Student: The target is a Rep family protein from Eubacterium, possibly one domain of it.
Target sequence: MKKSKNSKAKGQPSKSRLLCMLLYPGDNQAHKNALDTLYKYYQTLTVCHDKDTYLYDETDEDGNIIHSAGELKKPHYHVLVQFRNPRYISGVAKELGVEEHLIQKCNSFDSYVIYMTHRDEPMKYQYELKDLKGTLIDRALRVLEVPETNEEKFFNIQNWIISHPNAQYKDLGEYVSTYGYFSFFMRYQSYFKEVFYERKCSNKYDYVERSKKS
Starting binder, a 70-residue minibinder and the first parent: MFDLDRLERRFGPDPAFRRLFEEFKRSYRALEATIDPDSPRFRWAALSLFRLFRFLVSEARRARRARRRR

Predicted structure:
């Protein structure tokens, strides 16, 4: 995630609904402005890594120590953003006024949350749910506390359809993308489309009957 | 609407279906807590949840048969 191995594909830009980036808002006003824009207009998840340390001495080419083990790293923000429609990295970089190389395609929301918190690296400082900010917090909670089974994903999507009687199919698409269910949803899309269509028919009858009940 | 105790007796003991039933039960109880049980919306939602449960039980049976053929 923090480094892409697919540099050969840079000449063929791709779109993504899920991007991640590294920002330094304490030192860079453009990054501060970008962060504010992301919070205001987009579904985001951020963590400020202000307690990271160097795990071992780092040296320059001459062998001089430039960072000692235990030294505090420069504070930085890991940012995850979910778009309604696929976006080019270059377009997002231009919109935000951020260096394009700081933005990467995010292949897995769950994996990036694990990365943001260092759950997979026990020797590093462990960031917790209370350190995360943004509108995607509830989804991050599911990643950090209880891994979802396929059964849970199925029922969660079903329950969402039930609890959103006026939603458009596009809104369901946004939900499954935001909550990391997209691949699972696509595997069973025929089933969920049928349920969603039936919901519309039931909602129509329920609306008529609610009017009569009063 | 559903006799959850009867369903639990049928599906709860079998490890292949126990998790599915627990998810159904959780969803059904959440439905009871949030939607008027006398409404047509509740009836549709409850039947839709049960249909999902039956579908997943069928999928689990298919997977069990495939595993045994190996």
């Amino acid at each position: 995630m923090k480094k892409s191995k697919n540099s050969k594909a840079k000449g063929q830009p791709s779109k993504s609904r899920l991007l991640c980036m590294l920002l330094y808002p304490g030192d860079n006003q453009a990054h501060k402005n970008a962060l504010d824009t992301l919070y205001k207009y987009y579904q985001t998840l951020t963590v400020c890594h202000d307690k990271d340390t160097y795990l071992y001495d780092e040296t320059d080419e001459d062998g001089n120590i430039i960072h000692s083990a235990g030294e505090l790293k420069k504070p930085h923000y890991h940012v995850l953003v979910q778009f309604r429609n696929p976006r080019y990295i270059s377009g997002v970089a231009k919109e935000l006024g951020v260096e394009e190389h700081l933005i990467q395609k995010c292949n897995s929301f769950d994996s990036y949350v694990i990365y943001m918190t260092h759950r997979d690296e026990p020797m590093k400082y462990q960031y917790e749910l209370k350190d995360l900010k943004g509108t995607l917090i509830d989804r991050a909670l599911r990643v950090l506390e209880v891994p979802e089974t396929n059964e849970e994903k199925f029922f969660n999507i079903q329950n969402w359809i039930i609890s959103h009687p006026n939603a458009q199919y596009k809104d369901l698409g946004e939900y499954v993308s935001t909550y990391g269910y997209f691949s699972f949803f696509m595997r069973y899309q025929s089933y969920f489309k049928e349920v969603f269509y039936e919901r519309k028919c039931s909602n129509k009858y329920d609306y008529v009957e609610r009017s009569k009940k009063s | 609407m559903f006799d959850l105790d009867r369903l639990e007796r049928r599906f709860g003991p079998d490890p292949a279906f126990r998790r599915l039933f627990e998810e159904f039960k959780r969803s059904y109880r959440a439905l009871e807590a949030t939607i008027d049980p006398d409404s047509p919306r509740f009836r549709w939602a409850a039947l839709s949840l049960f249909r999902l449960f039956r579908f997943l039980v069928s999928e689990a049976r298919r997977a069990r048969r495939a595993r045994r053929r190996r």
All structures here, and all effects on binding, come from computation; none has been measured in an experiment.
Where is the mutant carrying D38R, W44A, S48Y and R51E predicted to stand relative to the parent in binding the target?

Tutor: Level with the parent, by prediction, so the parent stays. Three of these positions lie on the binder's helix 3. Trp44 packs on the target's Ile162, Glu198, Arg199 and Ser202, and Ala44 loses all of that. Arg51 gives up salt bridges to the target's Glu194 and Glu198 when it becomes Glu. Ser48 hydrogen-bonds to the target's Gln158, whereas Tyr48 packs on its Ser190, Tyr191 and Glu194. Residue 38, in a loop, has no steady contact either way. The binder also settles in a different pose, so perhaps the aromatic Tyr48 offsets some losses, but four joint substitutions can't show that.

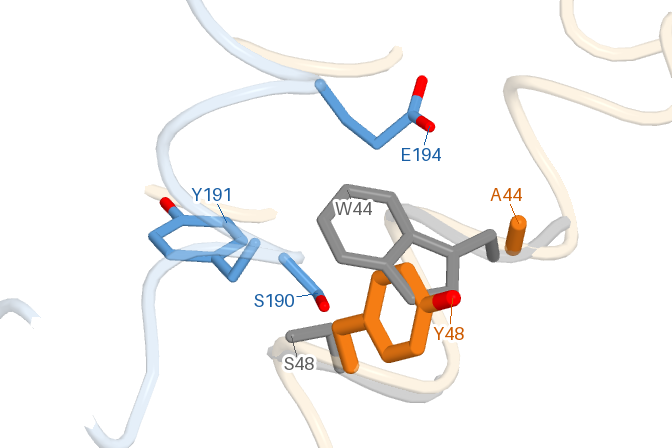
W44A and S48Y near the target's Ser190, Tyr191 and Glu194, with the old binder laid onto the new pose; old side chains are gray, new ones orange and target residues blue. Throughout, dashed lines are the polar contacts of just the one model drawn; the text counts only contacts that most of the models share.

Student: With L20M, F24Q, A45K and L49F together, is binding predicted to be tightened or loosened?

Tutor: Loosened, according to the prediction, and the parent is kept. In the parent, Leu20 and Phe24 on helix 2 pack on the target's Glu151 and Phe155. On helix 3, Ala45 packs on the target's Ile162, and Leu49 on both Phe155 and Ile162. The mutant has no reliably predicted pose, so its new contacts can't be read. A likely factor is polarity: Gln24 and Lys45 put polar or charged groups where the parent has nonpolar ones. Which substitution matters most is unresolved.

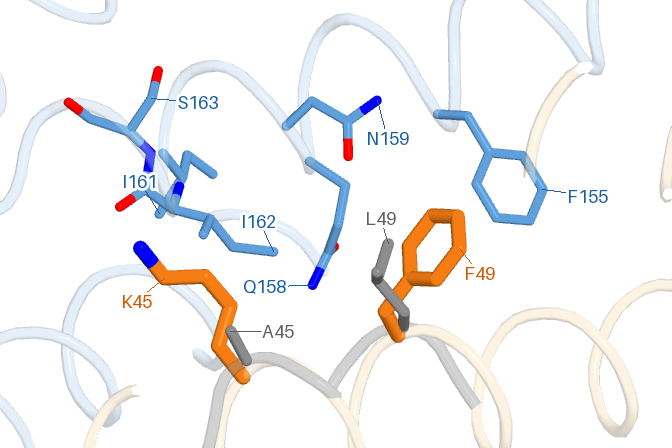
L49F and A45K, with the mutant laid onto the earlier pose, beside the target's Phe155, Gln158, Asn159, Ile161, Ile162 and Ser163.

Student: In terms of predicted binding, is the E23L mutant an improvement or a regression over the parent?

Tutor: An improvement, and a large one in the predictions; E23L is carried forward. Glu23 sits on helix 2, packing on the target's Phe155 but with its negative charge close to the target's Glu152. Leu23 still packs on Phe155 and now also on Glu151 and Glu152. This is a lone substitution, so the effect belongs to it. The probable reason is that leucine removes a like-charge clash while adding nonpolar contact.

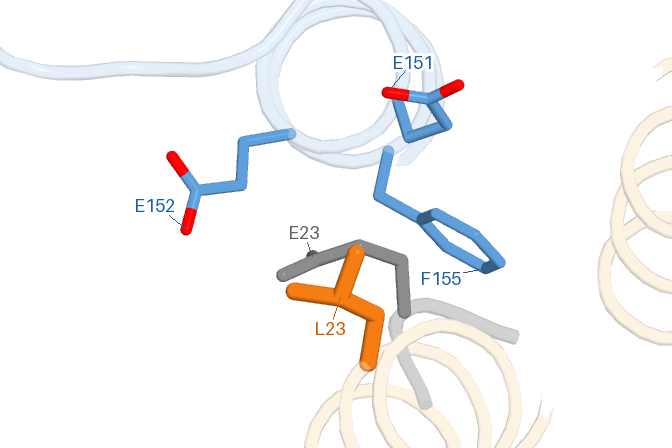
E23L beside the target's Glu151, Glu152 and Phe155.

Student: I only have budget for mutants predicted to improve binding. Does the combination R19Y, L20H, L31Y and I35Y qualify?

Tutor: It doesn't; predicted binding falls sharply, and the E23L parent stays. Arg19, on helix 2, forms a salt bridge with the target's Glu152, and its neighbour Leu20 packs on Glu151. Leu31 and Ile35 make only slight contact with the target's Ile162. No trustworthy pose emerges for the mutant. Tyrosine has no positive charge with which to replace Arg19's salt bridge, which may contribute, though the four effects can't be separated.

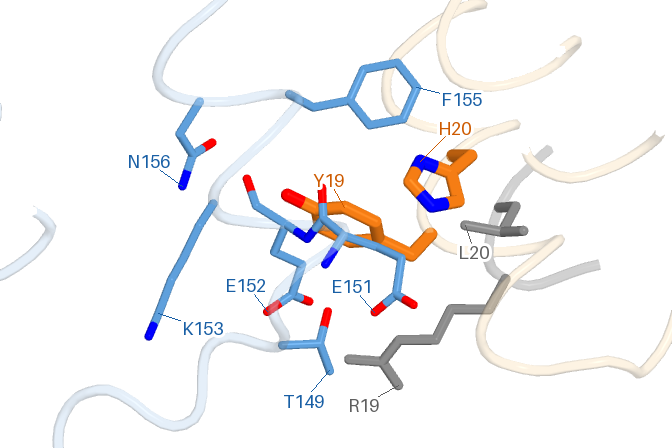
R19Y and L20H, with the mutant laid onto the earlier pose, near the target's Thr149, Glu151, Glu152, Lys153, Phe155 and Asn156.

Student: Do L20I, A45Y, L49I and F53V together impair predicted binding to the target?

Tutor: Yes, binding is predicted to be badly impaired, so nothing is carried forward. Leu20 packs on the target's Glu151, Ala45 on its Ile162, and Leu49 on its Phe155 and Ile162; Phe53 only grazes Phe155. The replacements can't be placed with any certainty. Three of them are modest changes between nonpolar residues, but Tyr45 is far bulkier than alanine and may not fit against Ile162. That remains a guess, since all four change at once.

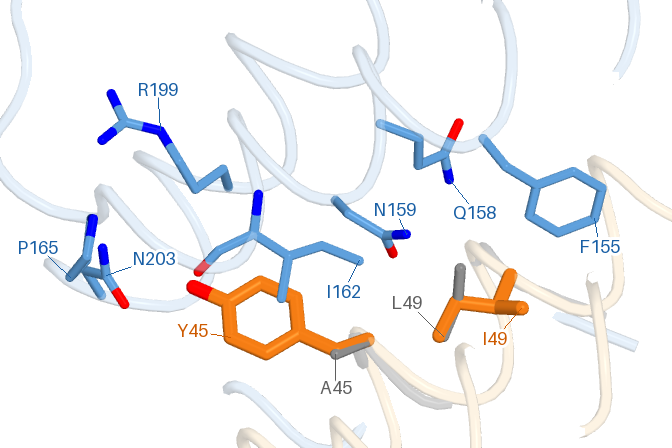
L49I and A45Y, with the mutant laid onto the earlier pose, near the target's Phe155, Gln158, Asn159, Ile162, Pro165, Arg199 and Asn203.

Student: Where is the mutant with I35M, W44Y, A45P and L52M predicted to stand relative to the parent?

Tutor: Far behind it, in the model's estimate; the parent is unchanged. Trp44 packs on the target's Ile162, Val195, Glu198, Arg199 and Ser202, Ala45 on Ile162, and Leu52 on Phe154, Phe155 and Gln158. Ile35 contributes little. The mutant's pose is too uncertain to interpret. Proline tends to disrupt helices, and position 45 lies within helix 3, so A45P is a plausible culprit, but the group doesn't isolate it.

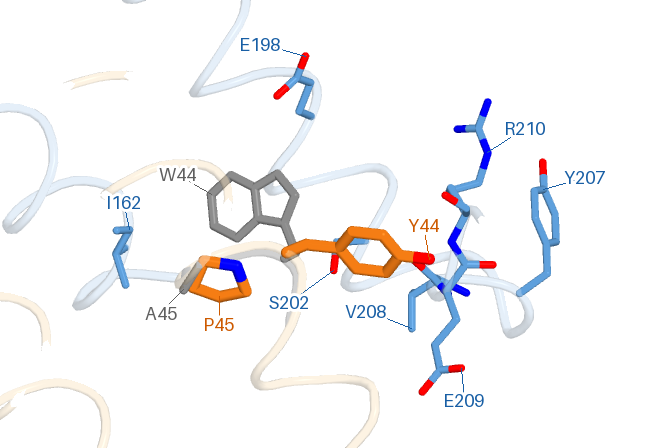
W44Y and A45P, with the mutant laid onto the earlier pose, near the target's Ile162, Glu198, Ser202, Tyr207, Val208, Glu209 and Arg210.

Student: With L52R alone, is binding predicted to be tightened or loosened?

Tutor: Loosened, and heavily, by prediction. Leu52 stays in the parent. It sits on helix 3 and packs on the target's Phe154, Phe155 and Gln158. The model finds no dependable pose with Arg52. The drop does trace to this one substitution, and the likely reason is that a charged side chain suits this largely aromatic surface poorly.

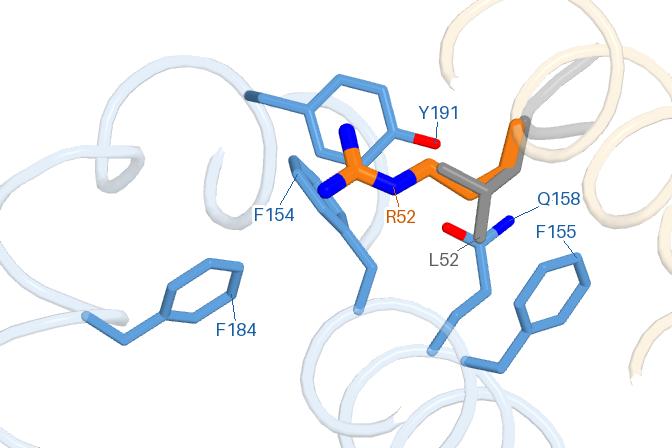
L52R, with the mutant laid onto the earlier pose, near the target's Phe154, Phe155, Gln158, Phe184 and Tyr191.

Student: And the L52K mutant: a predicted improvement or a regression over the parent?

Tutor: A regression, again a large one in the predictions, and the parent keeps Leu52. The contacts at stake are the same: nonpolar packing on the target's Phe154 and Phe155, and on Gln158. Lys52, too, leaves the binder without a well-defined pose. Lysine and arginine differ in shape but share a positive charge, so charge is the probable problem.

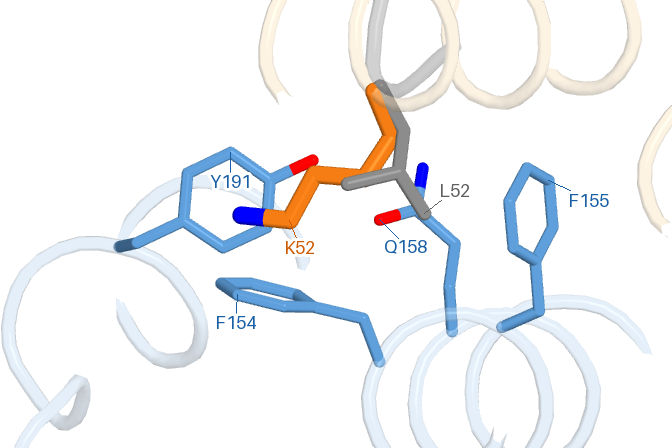
L52K, with the mutant laid onto the earlier pose, near the target's Phe154, Phe155, Gln158 and Tyr191.

Student: Does the mutant with R41Y, A45V, F53R and L56V qualify for a budget reserved for predicted improvements?

Tutor: It doesn't; predicted binding drops steeply, and the parent remains. All four positions are on helix 3. Arg41's side chain hydrogen-bonds to the backbone of the target's Ile162 and packs on Pro165. Ala45 packs on Ile162, and Leu56 on Glu151, Phe154 and Phe155, while Phe53 has only a marginal contact with Phe155. The new contacts can't be assigned reliably. Val56 is shorter than leucine and may fill its site less well, but the blame can't be divided among the four.

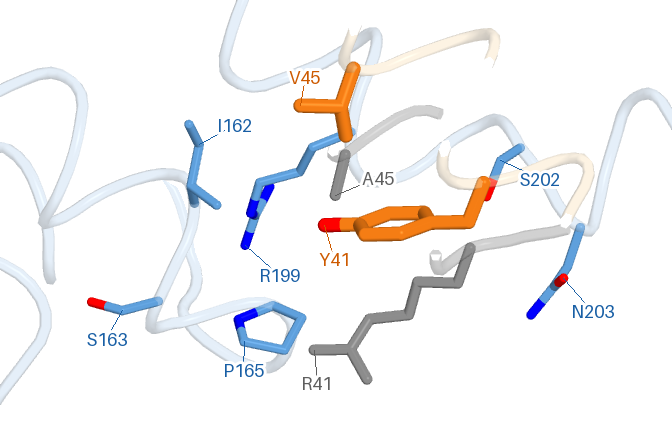
R41Y and A45V near the target's Ile162, Ser163, Pro165, Arg199, Ser202 and Asn203.

Student: Do R19V, F24Q, L31F and F55Q together impair predicted binding?

Tutor: Yes, severely, according to the model, so the parent stands. Arg19 has its salt bridge with the target's Glu152, Phe24 packs on Phe155, and Phe55, on helix 3, packs on Phe154. Leu31 has little to lose. No clear pose is predicted for the mutant. Two aromatic residues become polar and one charge disappears, which plausibly weakens the contacts, but their shares are unknown.

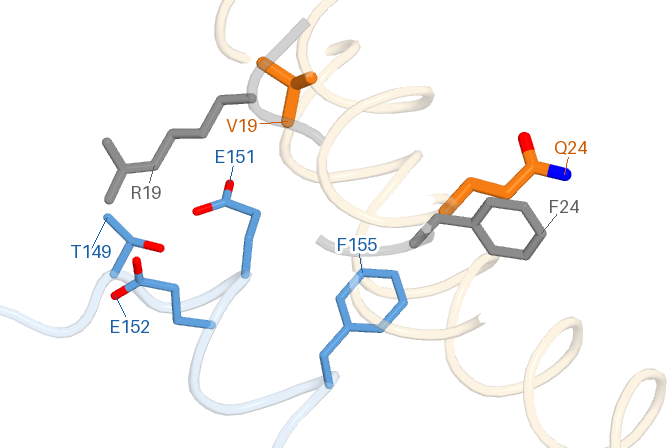
F24Q and R19V, with the mutant laid onto the earlier pose, near the target's Thr149, Glu151, Glu152 and Phe155.

Student: Where is the S48E mutant predicted to stand relative to the parent?

Tutor: Level with it, by prediction, so Ser48 is retained. Ser48 hydrogen-bonds to the target's Gln158, partly through its own backbone. Glu48 keeps a hydrogen bond to Gln158 and adds a salt bridge with the target's Arg199. Elsewhere, the binder's Phe55 gains packing on Tyr188 and Tyr191, and Leu52 a backbone hydrogen bond to Tyr191, but Trp44 loses its packing on Ile162, Val195 and Glu198. The gains and losses may simply cancel.

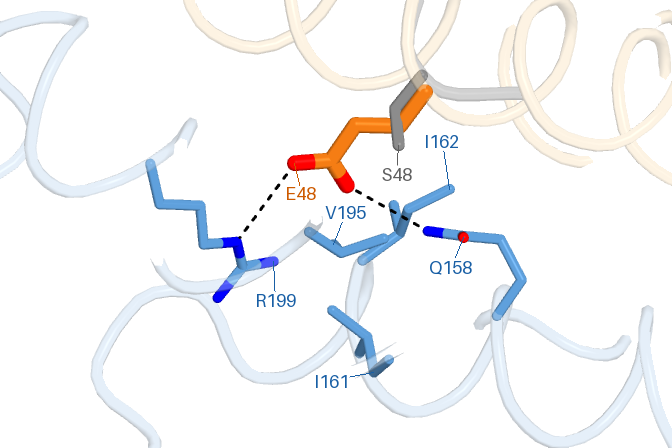
S48E near the target's Gln158, Ile161, Ile162, Val195 and Arg199, with the old binder laid onto the new pose.

Student: With R41Y on its own, is binding predicted to be tightened or loosened?

Tutor: Tightened, plainly, in the prediction, and R41Y joins E23L in the new parent. Arg41's side chain hydrogen-bonds to the backbone of the target's Ile162 and packs on Pro165. Tyr41 keeps both and also packs on Ile162, Arg199 and Asn203. The binder's Arg26 gains packing on the target's Asp120 as well. Tyrosine probably suits the spot because its aromatic ring adds packing without costing the hydrogen bond.

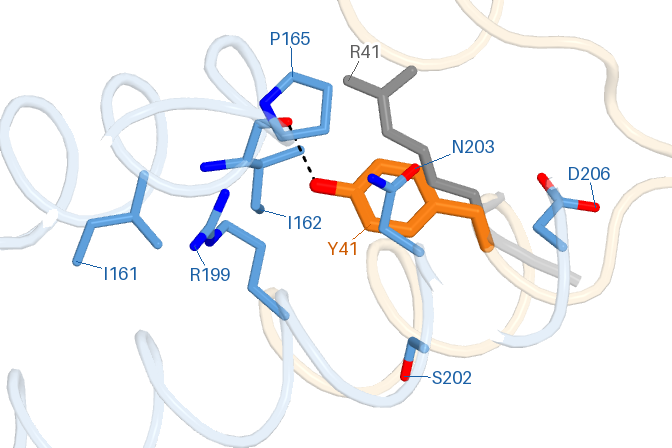
R41Y near the target's Ile161, Ile162, Pro165, Arg199, Ser202, Asn203 and Asp206, with the old binder laid onto the new pose.

Student: Is the mutant with R26K, L31F, F55Y and L56W a predicted improvement or a regression?

Tutor: Neither; it is predicted to perform on par, and the parent is kept. Lys26 still packs on the target's Asp120 and adds a salt bridge. Phe31 packs on Met123, Asn159, Ile162 and Ser163, where Leu31 makes only faint contact. Against that, Tyr55 loses Phe55's packing on Phe154, and Trp56 exchanges Leu56's contact with Phe155 for one with Asn150. Larger aromatics at 31 and 56 may bring gains that losses elsewhere offset.

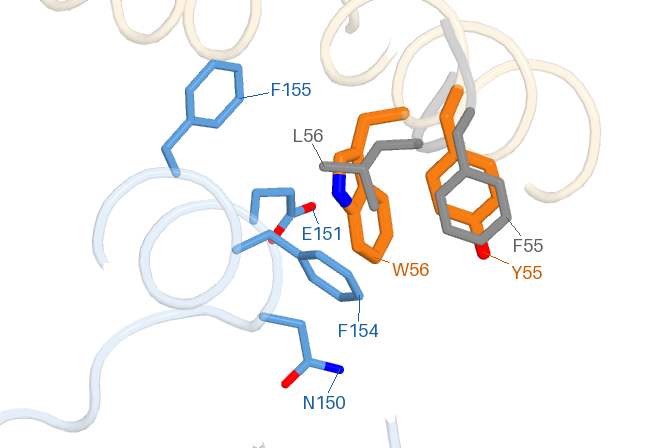
L56W and F55Y near the target's Asn150, Glu151, Phe154 and Phe155.

Student: Does the mutant with G12A, D14P, A33R and Y41R qualify as a predicted improvement?

Tutor: It doesn't; binding is predicted to fall far below the parent's, so Tyr41 stays. Residues 12 and 14 have no steady target contact before or after. Arg33, on helix 2, gains a salt bridge with the target's Glu121. Arg41 keeps the hydrogen bond to the backbone of Ile162 and the packing on Pro165, and it reaches the target's Tyr56, but it loses the packing on Ile162, Arg199 and Asn203. Arginine's positive charge near the target's Arg199 may be unfavourable. Even so, the contacts don't fully explain so large a drop.

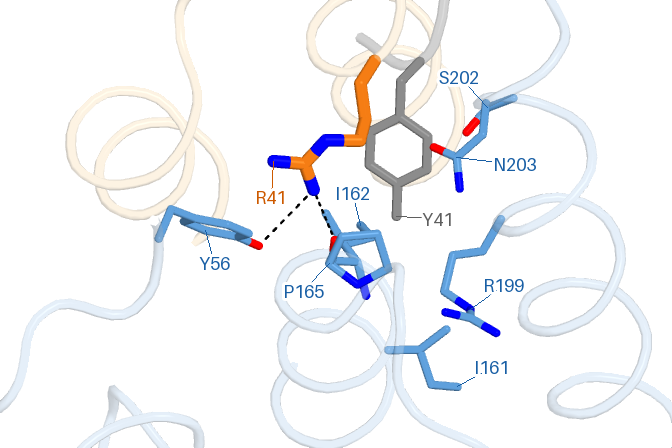
Y41R near the target's Tyr56, Ile161, Ile162, Pro165, Arg199, Ser202 and Asn203.

Student: Do I35V, P40A, R51K and F55R together impair predicted binding?

Tutor: No, they plainly improve it, by prediction, and all four enter the new parent. The contacts don't make the reason obvious. Residues 35 and 40 touch nothing on the target steadily, before or after. Lys51 barely reaches the target's Glu198, where Arg51 has a salt bridge. Arg55 packs on Tyr191 instead of Phe154, and Arg26 loses Asp120 as the pose shifts. Arg55's long side chain may help by reaching Tyr191, but no single substitution can be credited.

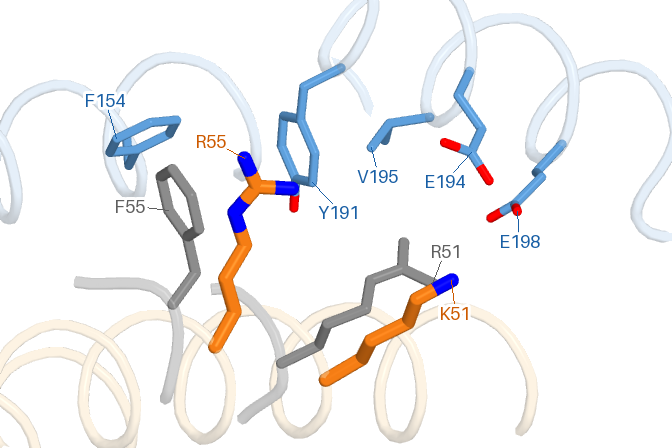
F55R and R51K near the target's Phe154, Tyr191, Glu194, Val195 and Glu198.

Student: Where is the G12R mutant predicted to stand relative to the parent?

Tutor: Level with it, in the computed comparison, so Gly12 remains. Position 12 is on helix 1 and has no steady contact with the target, as glycine or as arginine. The model does show Lys51 forming a salt bridge with the target's Glu198, without any predicted benefit. Arg12 probably matters little because it is away from the interface.

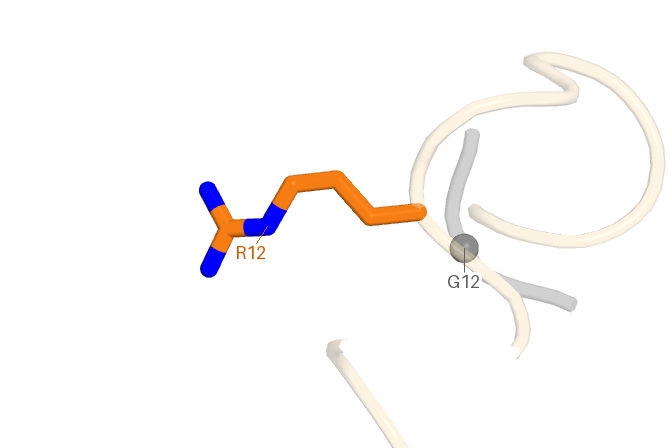
G12R on the binder, with no target residue close enough to be drawn.

Student: With K51R, is binding predicted to be tightened or loosened?

Tutor: Seemingly neither; the prediction is flat, and Lys51 is kept. Arg51 forms a salt bridge with the target's Glu198, which Lys51 barely touches. Both side chains are positively charged near an acidic residue, so the exchange may change little overall.

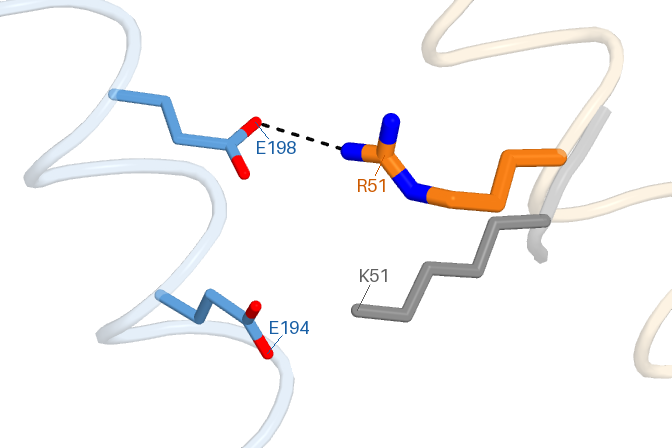
K51R near the target's Glu194 and Glu198.

Student: Which design is the overall best, then, and what does this target want from a binder?

Tutor: The best is the parent carrying E23L, I35V, P40A, R41Y, R51K and F55R, predicted to bind far better than the starting design.
Final sequence: MFDLDRLERRFGPDPAFRRLFELFKRSYRALEATVDPDSAYFRWAALSLFKLFRRLVSEARRARRARRRR

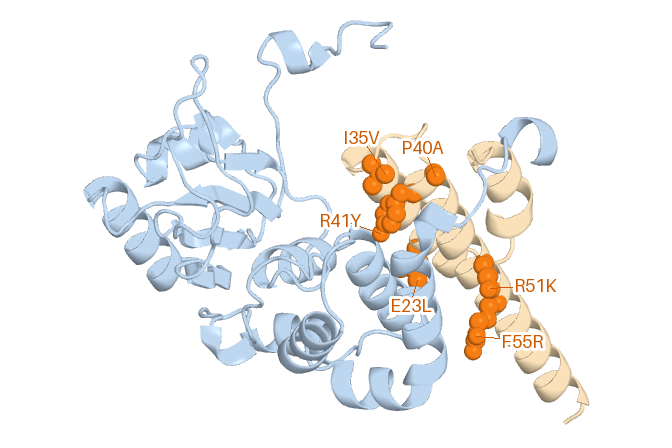
The whole final complex, target pale blue and binder pale orange, with the side chains that differ from the start as orange spheres.

Tutor: The predictions favor a nonpolar core facing the target's Phe154, Phe155 and Ile162. Leu52 is its clearest position: arginine and lysine each fail there alone. Leu20, Phe24, Ala45 and Leu49 belong to the same core, and every mutant that changes any of them falls, though always in a group. Leu56 looks similar, but tryptophan is tolerated there in one group.

At the edges, position 23 wants a nonpolar side chain, not an acidic one beside Glu152. Position 41 wants tyrosine, which combines packing with a hydrogen bond to the backbone of Ile162. Arg19 suits Glu152, and both groups that remove its charge do badly. Trp44 makes broad contact, yet a group with alanine there stays level, so its importance is uncertain.

Positions 48 and 51 look forgiving. Position 55 accepts arginine within an improved group, but glutamine appears in a failed one. The predictions advise against placing charge in the core, acidic groups near Glu152, or proline within helix 3 at position 45, the last with doubt because it is tested only in company. They also suggest that an added salt bridge is no guarantee of better binding.